Mutating a nanobody against ZapA

The target is cell division protein ZapA from a Bacteroidota bacterium.

Target sequence: MESQSIILHIFGRKFPARVSREEAAAVKLAAEEIHAKMKAFKAEYTAQDDIDIAIMCCLDIMTEYLRFKTQTATQTASVLNELSVLEQKLDHTIALSEKN

Starting nanobody, numbered sequentially along the chain: QVQLVESGGGLVQAGGSLRLSCGASGTDFIPNLMGWYRQASGKQRELVASIPSVGFASYADSVKGRFTISRDNAKNTVYLQMNSLKPEDTAVYYCKALLIRGTTVNSYWGQGTQVTVSS

In silico complex, binder last:
């Protein structure tokens, strides 16, 4: 598990980071997406300072994450229900074949 | 494709009120930011109010205390309640939606609705 040093560019700031090679691409992409979102909010929203813009960005990201988390849980429950239905159909088929 | 449609404009006497609506269609995503801009004849388009999907609204100083922006995320609709209207509020009002997906930022504009405030 090798680590590497990278420099992240977010909202005009540089952040050195030490990340594993496996995570480096994801961390770089996250920095790029945060940067783009903060710039877009600053251009289209009248805020008192950049801290307010950062908070808006965090709220937007966390709300999307929580929505995705709920959607994934719903999809998992749907799959489990479908598997339960298939199991019931299989058990019924086995029971019918055993009677004869 | 995303489409924005404004409604609620019209002619009103000074001191009166209007409520503008703007519905977004053609996307399942909740716009990250929705807002209202206005453009008076011969002037530059200016931001009036904006509201993120979650968070606080912001307002231009010229409308603070008189206008209230709100949104219904389930309907992808944004509203502008305009009270204590003045002749200088006369303009075409445009709805704007900002969709941010990854590093891609897309802006969508409505066609505009005329608001005329008579003295």
């Amino acid at each position: 598990m090798e680590s590497q040093s990278i420099i992240l560019h977010i909202f005009g700031r540089k952040f050195p980071a030490r990340v594993s090679r496996e995570e480096a691409a994801a961390v770089k992409l996250a920095a790029e997406e945060i940067h783009a979102k903060m710039k877009a909010f600053k251009a289209e929203y009248t805020a008192q300072d950049d801290i307010d813009i950062a908070i808006m960005c965090c709220l937007d990201i966390m709300t999307e994450y929580l929505r995705f988390k709920t959607q994934t849980a719903t999809q998992t429950a749907s799959v489990l229900n479908e598997l339960s239905v298939l199991e019931q159909k299989l058990d019924h088929t086995i029971a019918l074949s055993e009677k004869n | 494709q995303v489409q924005l449609v404004e409604s609620g404009g019209g002619l009103v006497q000074a001191g009166g009120s209007l409520r503008l609506s703007c519905g977004a269609s053609g996307t399942d995503f909740i716009p990250n930011l929705m807002g209202w801009y206005r453009q008076a004849s011969g002037k530059q388009r200016e931001l009036v109010a904006s509201i993120p999907s979650v968070g606080f609204a912001s307002y231009a100083d010229s409308v603070k205390g008189r206008f209230t922006i709100s949104r219904d995320n389930a309907k992808n609709t944004v509203y502008l309640q305009m009270n204590s209207l003045k002749p200088e509020d006369t303009a075409v009002y445009y709805c704007k939606a900002l969709l941010i997906r990854g590093t891609t930022v897309n802006s969508y504009w409505g066609q505009g609705t005329q608001v005329t405030v008579s003295s």

None of these binders was made or tested; all structures and binding effects are computed predictions.

Q: Binder Pro52 rests against target Tyr45 and Met56, and Val54 against Thr63. Binder Ser58 touches target Tyr45 and Thr46, hydrogen-bonding to the latter's backbone, while Gly102 grazes Glu33 and Ala36. What do P52I, V54N, S58L and G102P do together?

A: The predicted effect is strongly negative, and no reliable binding pose emerges. Much of CDR2's contact surface changes at once, so no single mutation can be blamed.

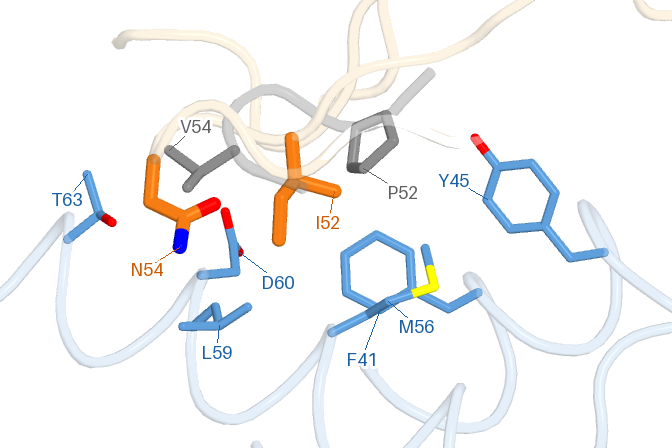
P52I and V54N near target Tyr45, Met56 and Thr63, with old side chains gray, new ones orange and target residues blue. Dashes in these pictures mark polar contacts in a single prediction; the text counts only contacts that most of the models share.

Q: In CDR3, Ile100 lies against target Lys37 and Ala40. How does I100L fare?

A: The predicted effect is negative. Leucine keeps both contacts and adds target Phe41, so lost contacts do not explain it. Isoleucine's branching near the backbone may fit this helix better.

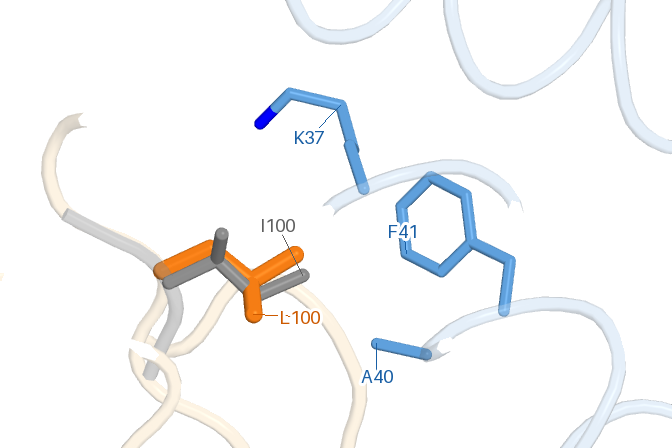
I100L beside target Lys37, Ala40 and Phe41.

Q: Nearby, binder Leu98 touches target Ala40 and Glu44. What about L98F?

A: This has a large negative predicted effect, leaving the nanobody's placement uncertain. A rigid ring is probably too bulky for the space leucine occupies.

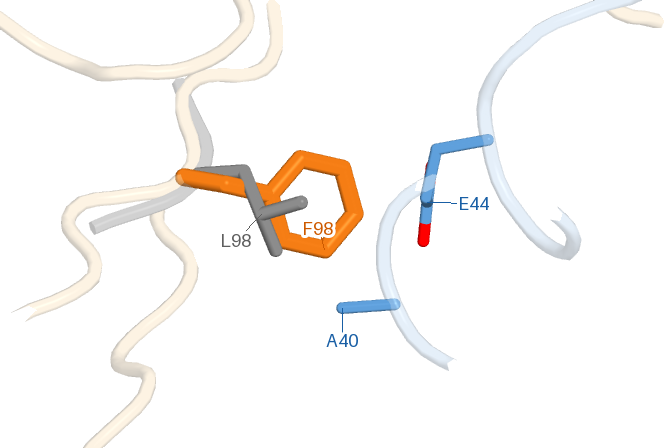
L98F laid onto the parent's pose, with target Ala40 and Glu44.

Q: Binder Ile30 grazes target Arg67, Val54 meets Thr63, Gly55 has no steady partner, and Ile100 covers Lys37 and Ala40. What follows from I30T, V54L, G55N and I100Y?

A: The prediction is strongly negative, with no dependable pose. Tyrosine may crowd the target helix, though its effect is not isolated.

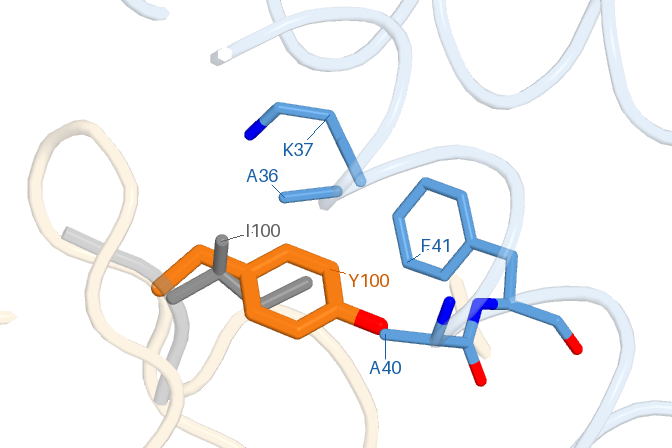
I100Y laid onto the parent's pose, with target Lys37, Ala40 and Phe41.

Q: The backbone of binder Phe56 hydrogen-bonds to target Tyr45, and Thr103 touches target Glu32 and Glu33. How do F56S and T103L perform?

A: Their predicted effect is strongly negative, and the pose is unresolved. Serine could still make a backbone bond, so the parent's contacts offer no clear explanation.

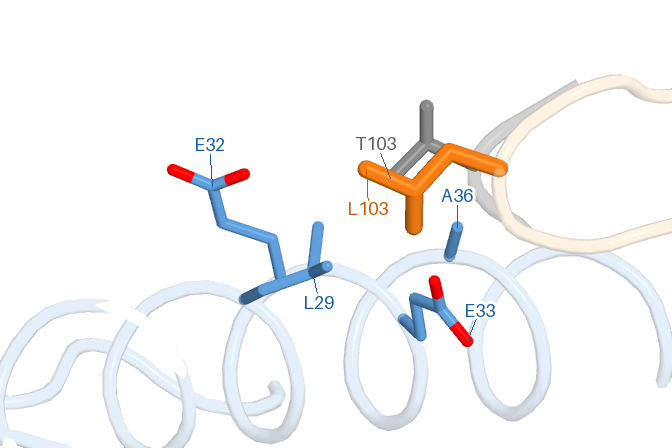
T103L laid onto the parent's pose, with target Glu32 and Glu33.

Q: In CDR1, Leu33 sits against target Phe41, Glu44 and Tyr45. What if L33Y accompanies L98F, at the position facing target Ala40 and Glu44?

A: The predicted effect is large and negative, without a trustworthy pose. L98F does this alone, so the design reveals little about L33Y.

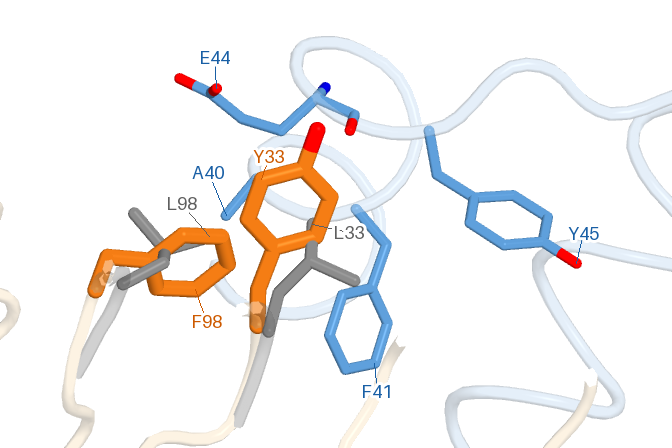
L33Y and L98F laid onto the parent's pose, with target Ala40, Phe41, Glu44 and Tyr45.

Q: Binder Leu33 contacts target Phe41, Glu44 and Tyr45, and Lys96 in CDR3 forms a salt bridge with target Glu44. What do L33F and K96R bring?

A: The predicted effect is positive, and this design replaces the starting nanobody as the parent. Phe33 keeps leucine's partners, and Arg96 keeps the bridge. Binder Phe56 now lies against target Tyr45, Gln48 and Met56, while binder Asn32, Tyr37 and Pro52 lose contacts with target Phe41, Glu44 and Met56, respectively. Better aromatic packing may explain the gain, but neither mutation can take sole credit.

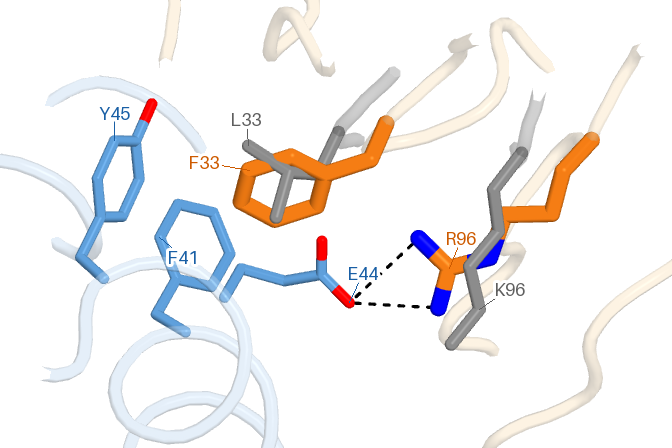
L33F and K96R beside target Phe41, Glu44 and Tyr45.

Q: Ser50 in CDR2 hydrogen-bonds to target Glu44. What does S50K do?

A: Its predicted effect is strongly negative. Lysine forms a salt bridge with Glu44 and a hydrogen bond to its backbone, but binder Phe56 loses its packing against target Tyr45, Gln48 and Met56. In this parent's loop, fitting the longer side chain seems to cost more than the charge pair returns.

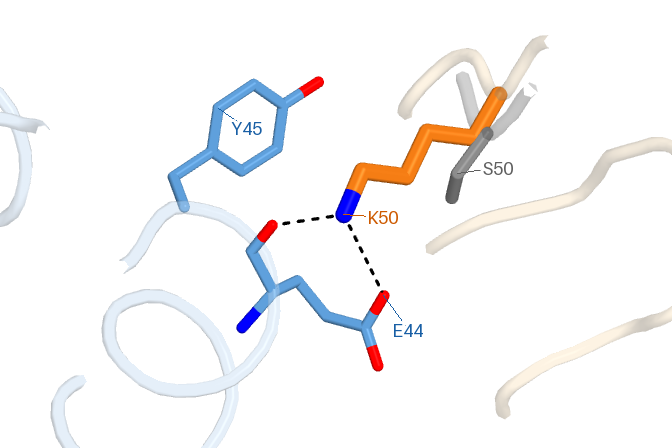
S50K beside target Glu44 and Tyr45.

Q: Binder Phe33 touches target Phe41, Glu44 and Tyr45, whereas Arg101 has no lasting contact. How do F33H and R101K compare?

A: The predicted effect is neutral, and the parent stays. Histidine gives up Phe41 but hydrogen-bonds to Tyr45, and Lys101 remains unengaged. Binder Tyr37 regains its bond to target Glu44, while Phe56 loses hold of target Tyr45. The gains and losses plausibly cancel.

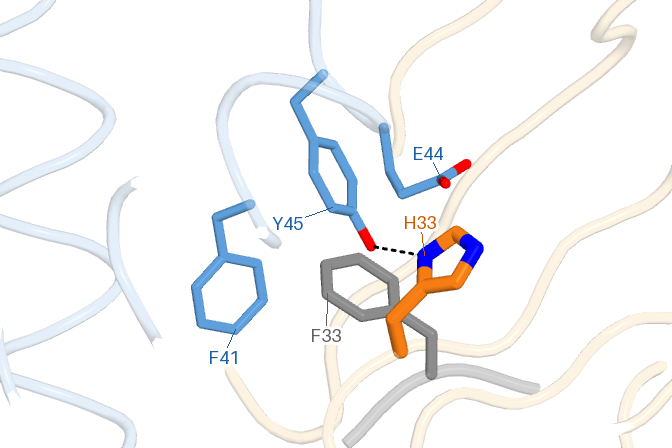
F33H beside target Phe41, Glu44 and Tyr45.

Q: Binder Ser58 skims target Glu44 and Tyr45. In CDR3, Leu98 meets target Glu44, Ile100 covers Lys37, Ala40 and Phe41, and Thr103 reaches Glu32 and Glu33. What comes of S58D, L98F, I100V and T103N?

A: A strongly negative effect is predicted, with no settled pose. L98F is a suspect from its earlier showing, but the others may contribute.

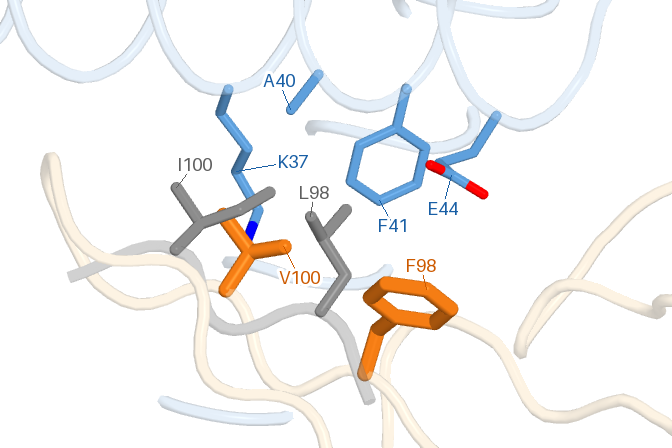
I100V and L98F beside target Lys37, Ala40, Phe41 and Glu44.

Q: With binder Ser50 bonded to target Glu44, and Ile100 against target Lys37, Ala40 and Phe41, what do S50N and I100R do?

A: The prediction is strongly negative, and the binder cannot be placed reliably. Arginine would bring positive charge to a largely nonpolar contact beside Lys37, a possible cause that cannot be separated from S50N.

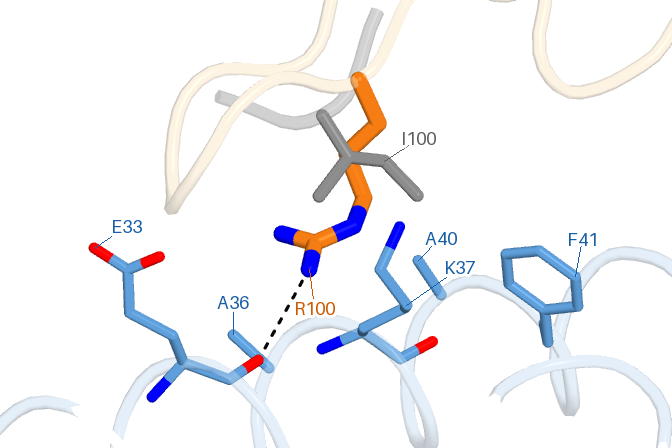
I100R beside target Lys37, Ala40 and Phe41.

Q: Binder Thr103 leans on target Glu32 and Glu33. What is the effect of T103I?

A: Essentially none is predicted, so the parent is kept. Isoleucine touches the same glutamates, suggesting that threonine's hydroxyl is dispensable.

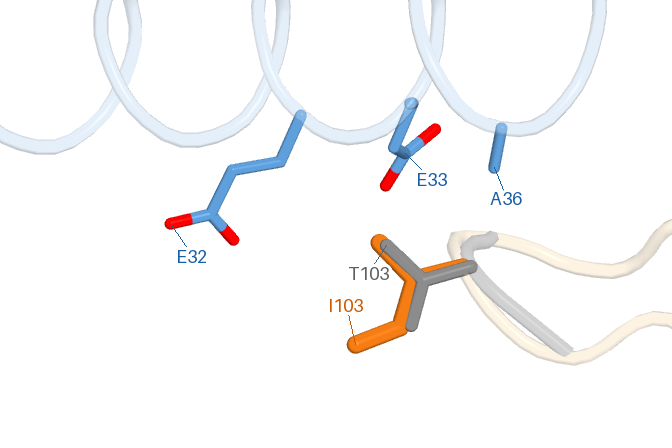
T103I beside target Glu32, Glu33 and Ala36.

Q: Binder Phe56 contacts target Tyr45, Gln48 and Met56. How does F56W fare?

A: The predicted effect is neutral, and the mutation is not kept. Tryptophan retains the backbone bond to Tyr45 but packs only against Met56. Binder Ile30 gains contact with target Arg67, perhaps compensating.

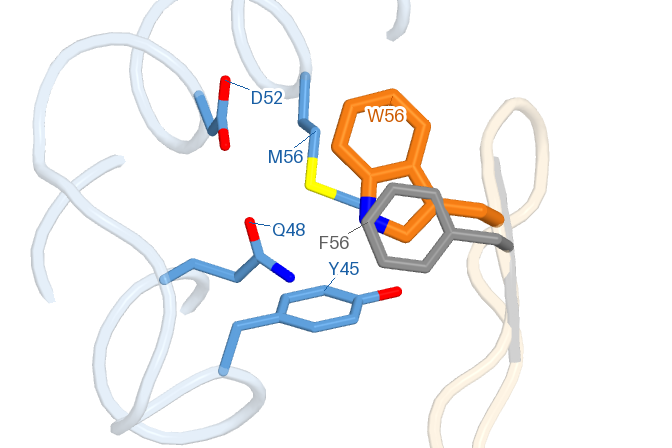
F56W beside target Tyr45, Gln48 and Met56.

Q: Binder Pro52 now rests on target Tyr45 alone. What happens with P52L?

A: The prediction is negative. Leucine trades Tyr45 for target Phe41 and Met56. Binder Phe33 loses Phe41, and Phe56 loses its backbone bond to Tyr45. Despite some new contacts elsewhere, leucine may be competing with the Phe33 ring for space.

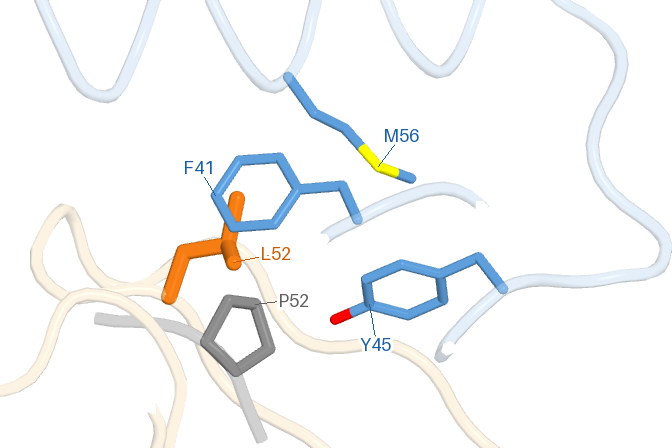
P52L beside target Phe41, Tyr45 and Met56.

Q: Binder Phe33 faces target Phe41, Glu44 and Tyr45, and Thr103 faces Glu32 and Glu33. What about F33I with T103P?

A: Together they have a large negative predicted effect and yield no credible pose. Isoleucine may fit the aromatic patch poorly, or proline may distort CDR3.

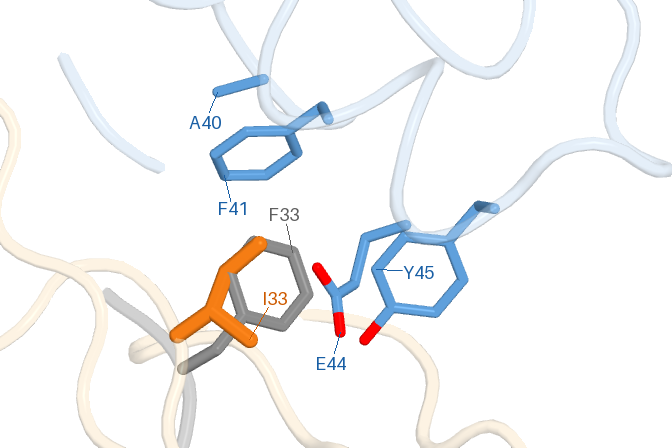
F33I beside target Phe41, Glu44 and Tyr45.

Q: Ser53 in CDR2 only brushes target Asp60. What does S53A change?

A: Predicted binding is about the same, and the parent stays. Alanine makes no steady contact, suggesting that serine contributes little.

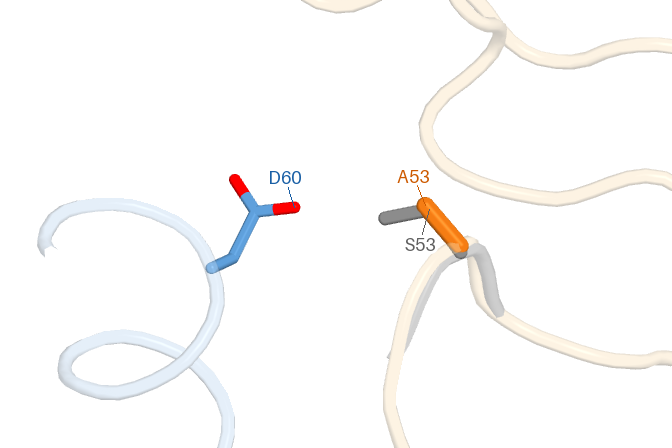
S53A near target Asp60.

Q: And S53R, at the same binder serine beside target Asp60?

A: The predicted effect is positive, making this the new parent. Arginine forms salt bridges with target Asp60 and Glu64. Reaching this acidic pair apparently outweighs the like charge of nearby target Lys37.

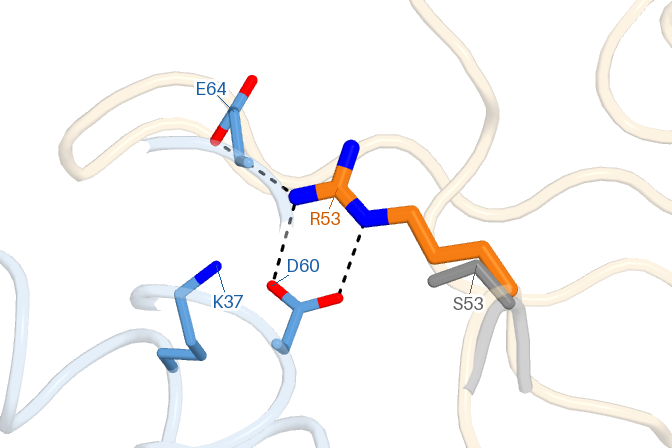
S53R beside target Lys37, Asp60 and Glu64.

Q: Binder Pro52 lies against target Tyr45, and binder Leu98 against target Glu44. How do P52R and L98Y fare?

A: The predicted effect is strongly negative, and no convincing pose appears. Tyrosine at binder position 98 may be too bulky, as phenylalanine seems to be, though arginine could also disturb the packing around target Tyr45.

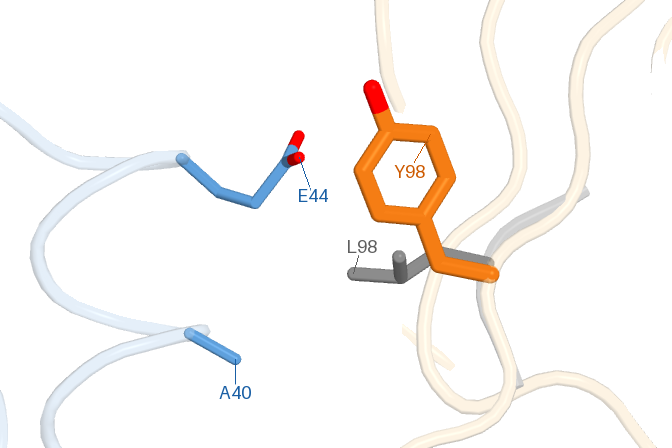
L98Y laid onto the parent's pose, with target Ala40 and Glu44.

Q: Binder Phe33 touches target Phe41, Glu44 and Tyr45, Ser50 bonds to Glu44, Pro52 meets Tyr45, and Ala57 has no steady partner. What do F33L, S50K, P52L and A57P do together?

A: The combination has a positive predicted effect and is kept. Leu33 holds Glu44 and Tyr45, while Leu52 covers target Phe41, Tyr45 and Met56. Lys50 engages both the charge and the backbone of Glu44. Binder Phe56 keeps its backbone bond and its Met56 contact, trading its other packing for target Leu59. Binder Ile30 gains target Arg67, and Leu98 loses Glu44.

S50K and P52L are each unfavorable alone in an earlier parent, so context appears decisive. The smaller Leu33 may make room for them, or Pro57 may reshape CDR2, but no design separates these possibilities.

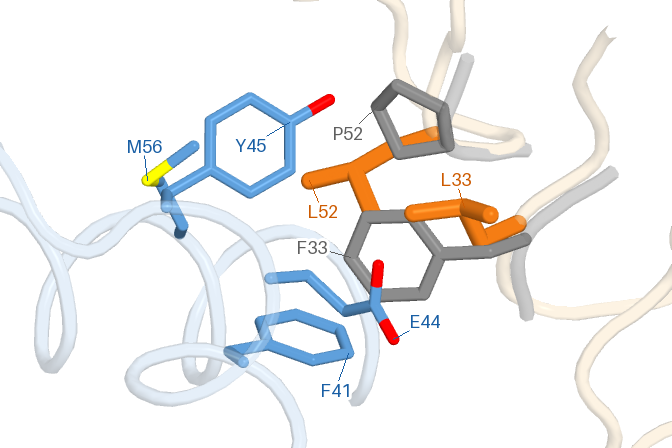
F33L and P52L beside target Phe41, Glu44, Tyr45 and Met56.

Q: Which design is best overall?

A: The last one, whose predicted binding is far better than the starting nanobody's. It carries S50K, P52L, S53R, A57P and K96R, with position 33 back to leucine.

Final nanobody: QVQLVESGGGLVQAGGSLRLSCGASGTDFIPNLMGWYRQASGKQRELVAKILRVGFPSYADSVKGRFTISRDNAKNTVYLQMNSLKPEDTAVYYCRALLIRGTTVNSYWGQGTQVTVSS

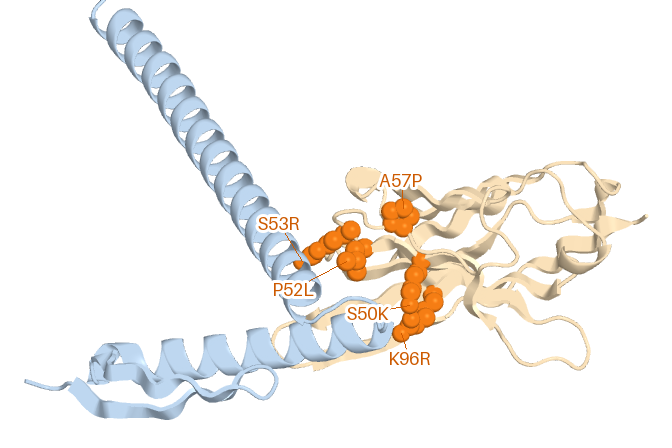
The final complex, with the target pale blue, the binder pale orange and side chains that differ from the start as orange spheres.

Q: What does this target want from a binder?

A: The predictions favor positive charges facing its acidic residues: binder Lys50 and Arg96 at target Glu44, and binder Arg53 at target Asp60 and Glu64. They also favor nonpolar side chains at binder positions 33, 52 and 56, covering target Phe41, Tyr45, Met56 and Leu59, and isoleucine at 100 against target Lys37, Ala40 and Phe41. Binder Asn32, Val54 and Val105 keep supporting contacts, and position 103 accepts threonine or isoleucine.

The predictions argue against aromatic rings at binder position 98 and against replacing Ile100, even with leucine. Lys50 and Leu52 are favored only as part of a combination with Leu33 and Pro57, so an added charge pair or extra packing needs judging together with its neighbors.